The surface covered by this nanobody was a stretch of beta strands, neighbouring loops and a helical tryptophan, mixing aromatic and aliphatic side chains with charged ones. It belonged to our target, a MmcQ/YjbR family DNA-binding protein from Phyllobacteriaceae.

The target sequence: MMTEEDFRALALSMPQTVEDSHFDVADFRVGGHIFATFRTQDGRAVVKLSPEEQILFREQAEALFTPVPGSWGEKGWTMIALEKIEPDLLRQAMHLAWRSVAPRALL

The starting nanobody: QVQLQESGGGLVQPGGSLRLSCAASGFSIDADSLRWYRQAPGEEREFVAFISWDGGITNYADSVKGRFTISRDNGKNTLYLQMNSLKPEDTAVYFCVAVDIFGRGSWGQGTQVTVSS

A model of the two together, with the target as the first chain:
């Protein structure tokens, strides 16, 4: 079981990551681009996966990874069931999300 | 372009009821959390009610608990606020807000609610 604090700490552990917040939705950015968000009011955790990665993670554990409704989900933005996910799997998803937007110099 | 339009405001006596609507156009509210805020003259805008994207979680300001009910109808792309047992202190302009997965808010223009004898 992962908490909001665990999600936040993991996102911030990615190189050069900064946090901002609006309407109690935390966003986590590198190079000015968001790769993860958390909404405190309903506990909604979201990471930026590619559509292909979204499929692969859902094949592995469909109950843990739910596409965001609509076009954002079609683009790969994926809700994470923090209360059920194991730390290693969350770390894997978070790292891929960070890499998808990280400046080339950090890779 | 994203637009939210409130309606249903008006003048009502203390103890009365009103139902506010907030219709979204130019975007879908399916992934958004939705909120009502209000602002009385000379006051800061204050939180009234929240509803999650799927309707499973609602929260209310203490001043309106038990009297106001937030709801959403994603099929009609619309947010509602049922206001019962209205009091003079509920007099304000009421605003709806749709907040996306990134925390970006789209505000309505507001509808006036006046509770007076």
């Amino acid at each position: 079981m992962m908490t909001e604090e665990d999600f936040r700490a993991l996102a911030l552990s990615m190189p050069q990551t900064v946090e901002d917040s609006h309407f109690d939705v935390a966003d986590f950015r590198v190079g000015g681009h968001i790769f993860a968000t958390f909404r405190t009011q309903d506990g909604r955790a979201v990471v930026k996966l590619s559509p292909e990665e979204q499929i692969l993670f859902r094949e592995q554990a469909e109950a843990l990874f739910t596409p965001v409704p609509g076009s954002w989900g079609e683009k790969g933005w994926t809700m994470i069931a923090l209360e059920k996910i194991e730390p290693d799997l969350l770390r894997q998803a978070m790292h891929l999300a960070w890499r998808s937007v990280a400046p080339r110099a950090l890779l | 372009q994203v637009q939210l339009q409130e309606s249903g405001g008006g003048l009502v006596q203390p103890g009365g009821s009103l139902r506010l609507s907030c219709a979204a156009s130019g975007f879908s509210i399916d992934a958004d959390s939705l909120r009502w805020y209000r602002q009385a003259p000379g006051e800061e805008r204050e939180f009234v009610a929240f509803i999650s994207w799927d309707g499973g979680i609602t929260n209310y300001a203490d001043s309106v608990k038990g009297r106001f009910t937030i709801s959403r109808d994603n099929g009609k792309n619309t947010l509602y606020l049922q206001m019962n047992s209205l009091k003079p202190e509920d007099t304000a302009v009421y605003f709806c807000v749709a907040v996306d997965i990134f925390g970006r808010g789209s505000w309505g223009q507001g509808t006036q609610v006046t509770v007076s004898s």

Numbering ran sequentially along each chain, without an antibody scheme. The binder's CDR3 lay against target Trp72 and Trp77, while CDR1 and CDR2 met the target's polar Arg39, Gln41, Asp42 and Arg44. Loop and framework residues together surrounded target Phe23.

Every structure and outcome came from computer prediction, with nothing measured at the bench. Each mutant was built on and compared with the template, meaning the best design so far.

## Mutant 1

We began with I57T+G103L, which ranked far worse than the starting template. Binder Ile57 had rested on target Asp42, and Gly103 had grazed target His22, Phe23 and Val25. The mutant could not be placed reliably. Leucine may have crowded CDR3, though the two changes were not separated.

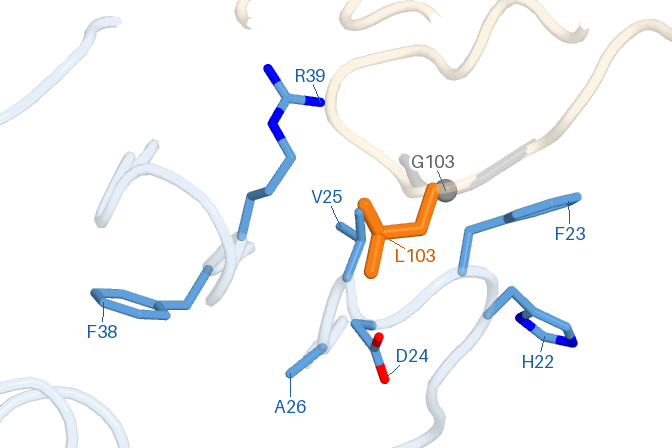
G103L overlaid on the template's pose near target His22, Phe23 and Val25, with the old residue gray, the new orange and the target blue. Here and below, any dashes link polar atoms that lie close in one sampled model; only those that persist from model to model count as bonds in the text.

## Mutant 2

With I57Y+G103D+G105K, predicted affinity fell sharply. Tyrosine added bulk beside target Asp42, and two binder glycines near target Phe23 became charged. No dependable complex emerged, but charges are costly to bury and may have suited this aromatic patch poorly.

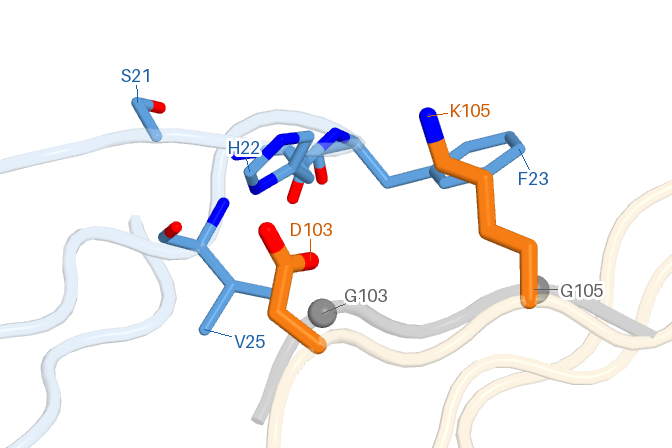
G103D+G105K laid onto the template's pose beside target His22, Phe23 and Val25.

## Mutant 3

R35N+I101Y ranked far worse. Binder Tyr101 kept the isoleucine's contacts with target Thr37, Val68, Trp72 and Trp77. In CDR1, however, Arg35 had packed against target Phe23 and hydrogen-bonded to its backbone, whereas the shorter asparagine only brushed target Gln41. That loss offered a plausible explanation, without clearing the tyrosine.

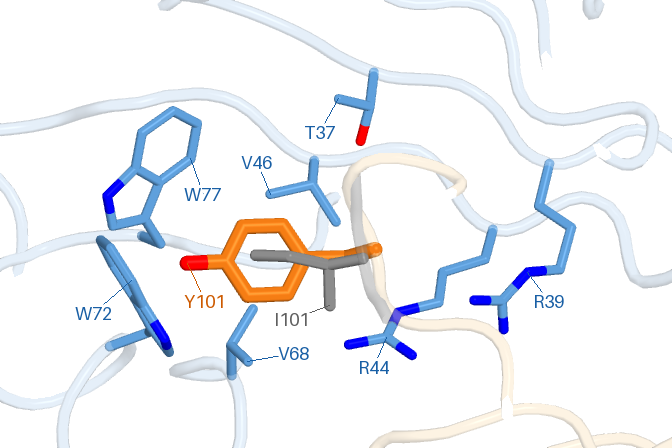
I101Y among target Thr37, Val68, Trp72 and Trp77.

## Mutant 4

Next came G103Y+G105F, and a large fall in predicted affinity. Both binder glycines had lightly touched target Phe23. Aromatic rings can stack on phenylalanine, but only given room, and the lack of a convincing pose suggested there was too little.

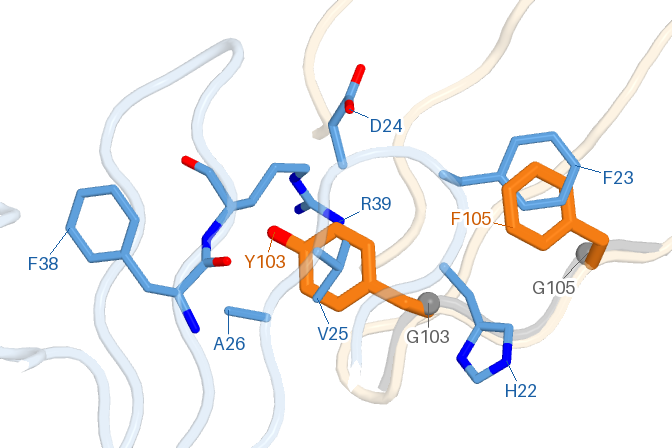
G103Y+G105F superimposed on the template's pose near target His22, Phe23 and Val25.

## Mutant 5

D30N+R104L left the ranking about level and was not kept. Both binder positions were peripheral: residue 30 still skimmed target Pro69, and residue 104 lost only a faint contact with target Trp72. Elsewhere, binder Arg35 traded its hydrogen bond to target Phe23 for a salt bridge with target Asp24.

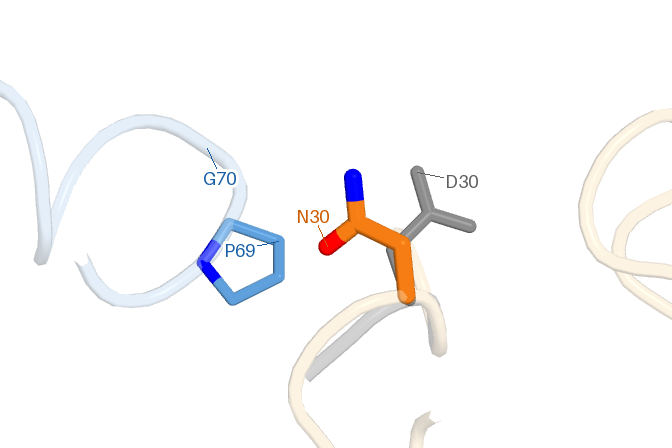
D30N beside target Pro69 and Gly70.

## Mutant 6

For S33W+F102Y+G103A, the ranking was far worse. Binder Ser33 had sat against target Arg39, and Phe102 against target Ile34, Trp72 and Trp77. All three changes added bulk, but without a trustworthy structure none could be singled out.

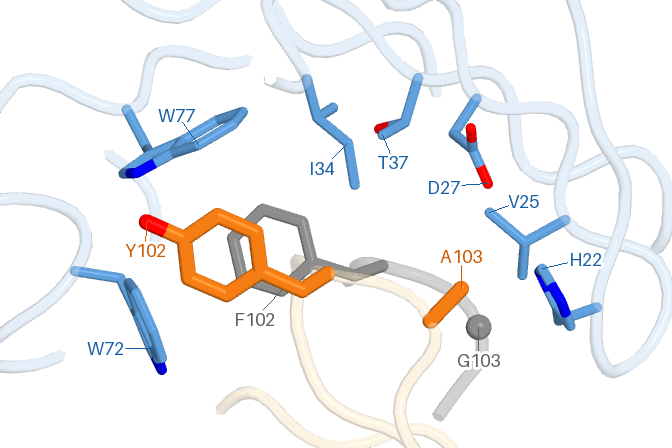
F102Y+G103A near target Val25, Ile34, Trp72 and Trp77.

## Mutant 7

W53Y+V99T raised predicted affinity. In CDR2, Tyr53 preserved the tryptophan's packing against target Arg44, Pro69 and Met79. In CDR3, Thr99 still touched target Phe23 and added backbone and side-chain hydrogen bonds to target Arg39. Threonine offers valine's shape with a hydroxyl, which probably suited this boundary between ring and charge, although neither change was tested alone.

Binder Arg35 again swapped its Phe23 hydrogen bond for the Asp24 salt bridge, and binder Phe102 reached target Thr37. This mutant became the template.

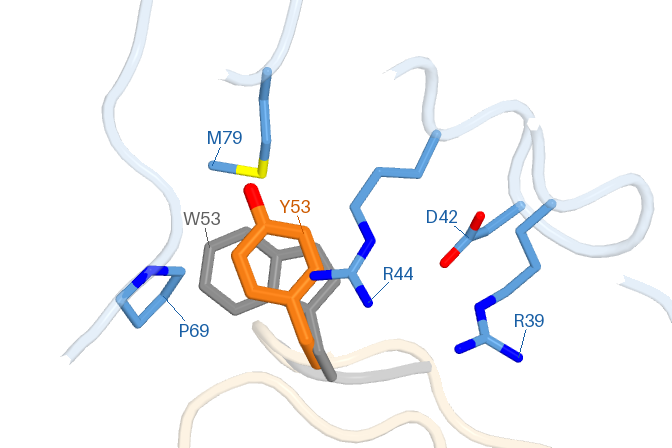
W53Y against target Arg44, Pro69 and Met79.

## Mutant 8

I57T+F102L ranked better, and both changes were carried forward. Binder Thr57 stayed against target Asp42, plausibly a more comfortable neighbour for a polar residue. Binder Leu102 retained target Ile34, Trp72 and Trp77 but released Thr37, while binder Asp100 gained packing on Trp72. Perhaps the smaller leucine let CDR3 settle. Threonine's presence here also pointed to G103L as the likelier problem in the first mutant.

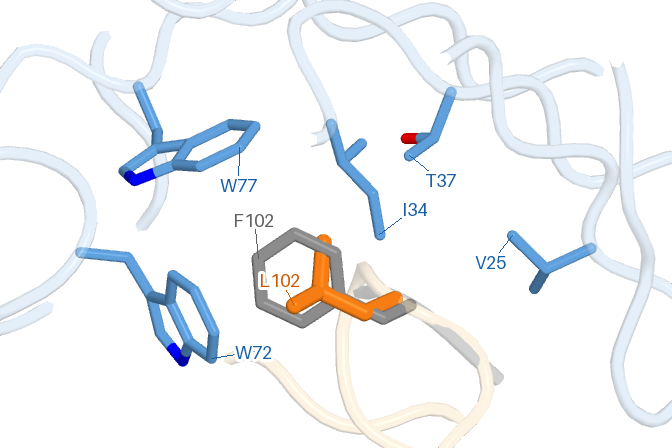
F102L beside target Ile34, Thr37, Trp72 and Trp77.

## Mutant 9

After V97I+I101S, predicted affinity fell steeply. Binder Val97 had touched target Phe23, and Ile101 had nestled among target Val68, Trp72 and Trp77. The mutant's placement was uncertain. Small, polar serine probably left that hydrophobic patch underfilled, though the larger residue 97 could also have mattered.

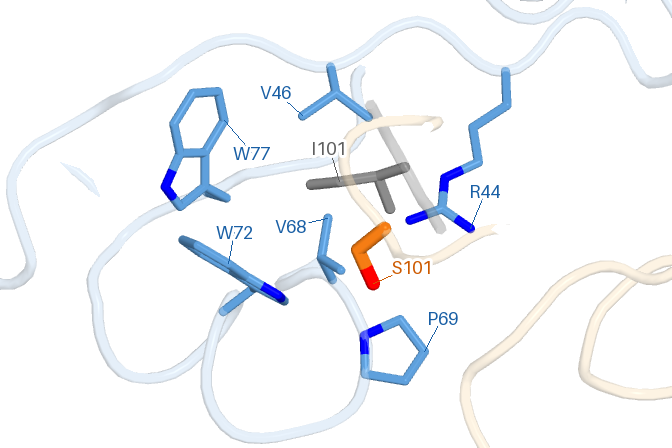
I101S among target Val68, Trp72 and Trp77.

## Mutant 10

The pair S33T+G105A ranked worse. Binder Thr33 packed against and hydrogen-bonded to target Arg39, just as the template's serine did, and binder Ala105 turned a glancing contact with target Phe23 into packing. These contacts did not explain the decline.

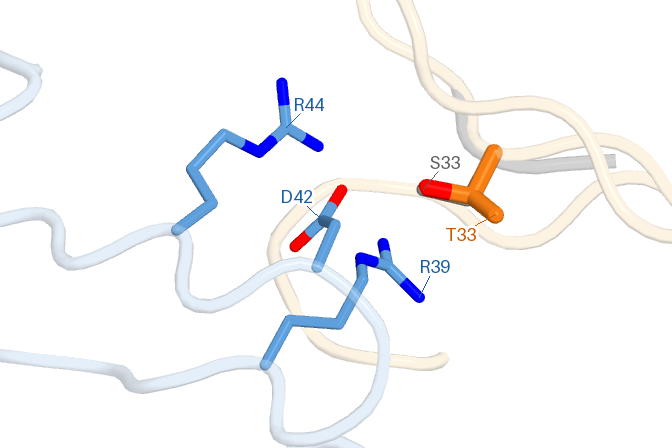
S33T near target Arg39, Asp42 and Arg44.

## Mutant 11

With F50D+G105A, predicted affinity held roughly steady, and the template stayed. In CDR2, Phe50 had spanned target Arg39, Gln41 and Asp42; aspartate kept only Gln41, but hydrogen-bonded to it, as did the backbone of binder Thr57. Binder Ala105 met target Phe23, while Ser33 lost its hydrogen bond to target Arg39. Gains and losses may have cancelled.

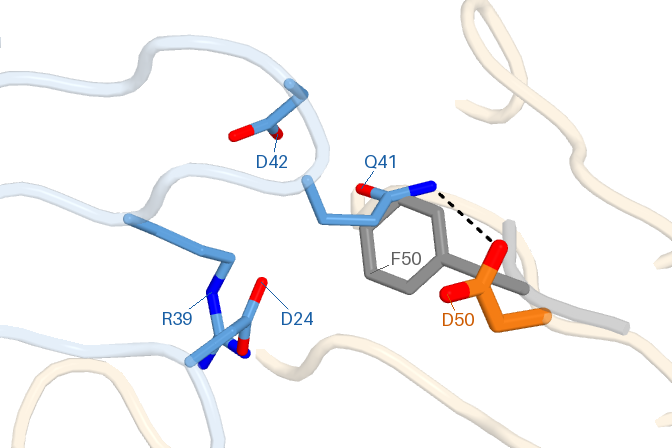
F50D facing target Arg39, Gln41 and Asp42.

## Mutant 12

A31G+L102F ranked much worse. Binder Gly31 kept the backbone hydrogen bond to target Arg44 but lost alanine's contact with target Pro69. Restoring binder Phe102 regained target Thr37, while binder Asp100 came off target Trp72. This fitted a preference for leucine, though a more flexible CDR1 could have contributed.

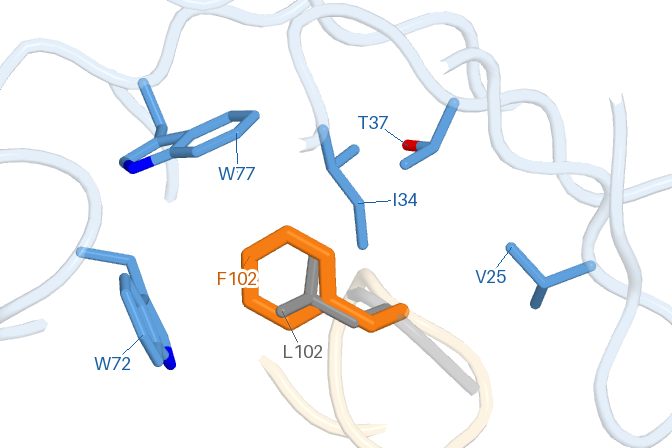
L102F near target Ile34, Thr37, Trp72 and Trp77.

## Mutant 13

A31L+S33N brought a large drop in predicted affinity. These small CDR1 residues had hydrogen-bonded to target Arg44 and Arg39, respectively. Larger replacements may have prevented that close approach, but there was no reliable pose to inspect.

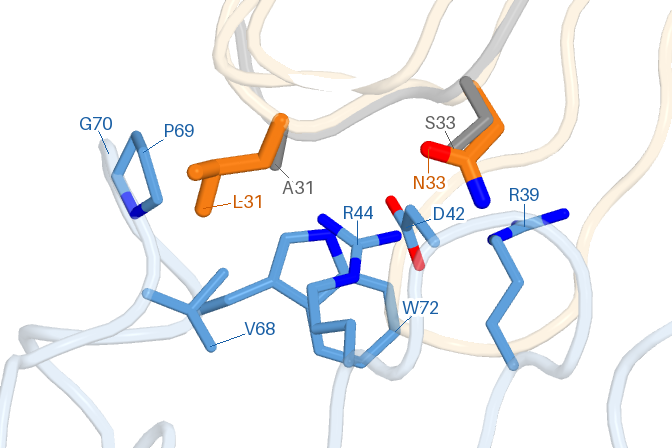
A31L+S33N overlaid on the template's pose beside target Arg39, Arg44 and Pro69.

## Mutant 14

The combination F50Y+D100S+G103L ranked far worse. Binder Phe50 had covered the polar patch around target Gln41, and Asp100 had linked target Arg39 and Trp72. The new complex was poorly defined, as with every earlier replacement of binder Gly103, making the leucine a reasonable suspect.

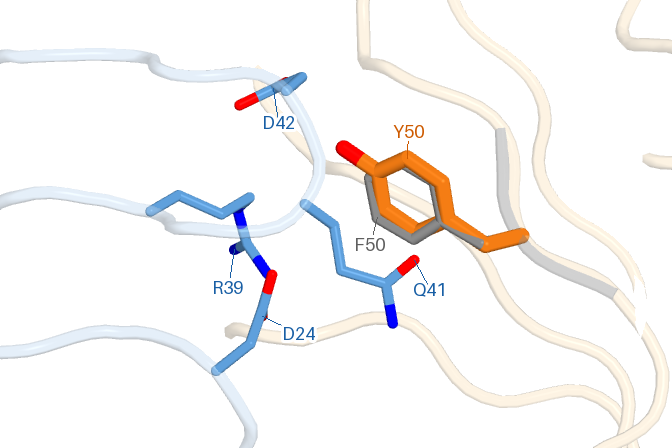
F50Y laid onto the template's pose near target Arg39, Gln41 and Asp42.

## Mutant 15

With A31V+L102A+G103L, predicted affinity fell a long way. Binder Ala31, beside target Pro69, grew branched; Leu102 lost most of the side chain that had met the target's tryptophans; and binder Gly103 was again enlarged. With no credible pose, any of these could have been responsible.

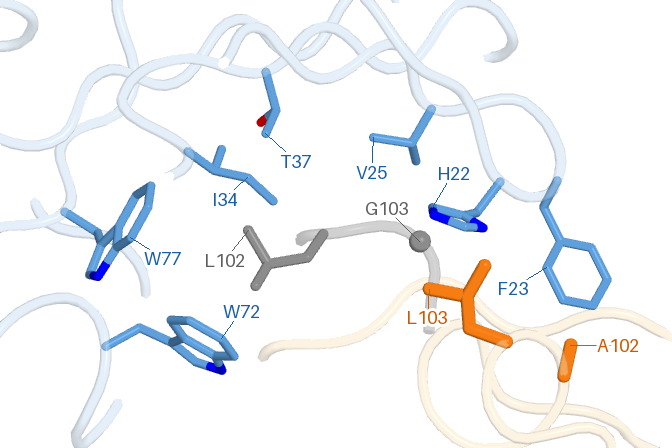
L102A+G103L superimposed on the template's pose near target Phe23, Ile34, Trp72 and Trp77.

## Mutant 16

S33T+F50D+G105A ranked better and became the template. Binder Thr33 held the hydrogen bond to target Arg39 and also packed against target Gln41. Binder Asp50 gave up phenylalanine's broader packing, but it and the Thr57 backbone hydrogen-bonded to that glutamine. Binder Ala105 rested on target Phe23, while Ile101 lost its backbone bond to target Thr37.

Alongside G105A, S33T had ranked worse and F50D about level, so the benefit depended on the combination. Perhaps removing the ring made room for threonine, which in turn preserved the Arg39 bond that serine had lost beside aspartate.

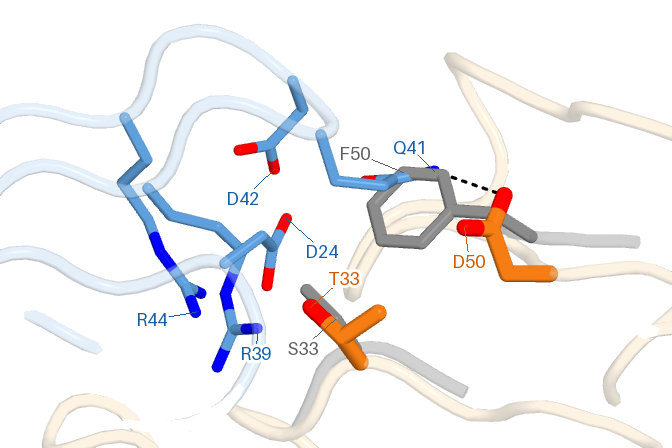
S33T+F50D facing target Arg39, Gln41 and Asp42.

## What the predictions favored

That last mutant was the best overall and ranked far better than the start, carrying S33T+F50D+W53Y+I57T+V99T+F102L+G105A.

Its sequence: QVQLQESGGGLVQPGGSLRLSCAASGFSIDADTLRWYRQAPGEEREFVADISYDGGTTNYADSVKGRFTISRDNGKNTLYLQMNSLKPEDTAVYFCVATDILGRASWGQGTQVTVSS

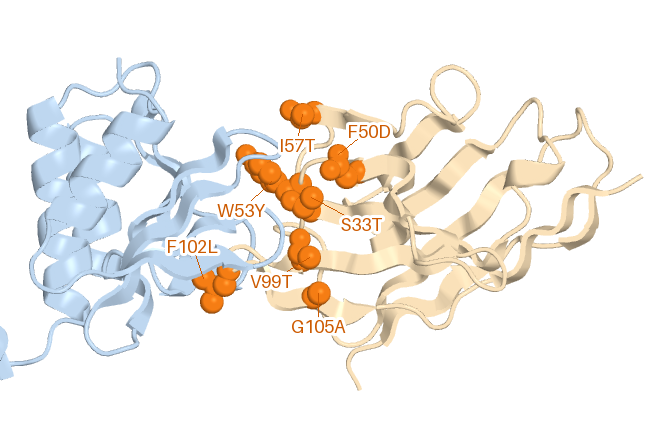
The whole final complex, with the target pale blue, the binder pale orange and side chains differing from the start as orange spheres.

The predictions favored covering target Trp72 and Trp77 with aliphatic side chains, the binder's Ile101 and Leu102, and target Pro69 and Met79 with an aromatic at position 53. They favored enclosing target Phe23 with binder Arg35, Tyr37, Thr99, Ala105 and Trp107, the arginine also pairing with target Asp24. Around target Arg39 and Gln41, they preferred compact hydrogen-bonding residues: binder Thr33 and Asp50 together, with Thr57 and Thr99. The backbones of binder Ala31 and Asp100 held target Arg44 and Arg39, respectively.

They disfavored designs that shortened binder Arg35, replaced Ala31, or put tiny side chains at 101 or 102, although those changes always came with others. Most consistently, they favored keeping binder Gly103. It was never changed alone, but every mutant replacing it ranked far worse, suggesting that a residue with hardly any contact can still supply the space or backbone flexibility a loop needs.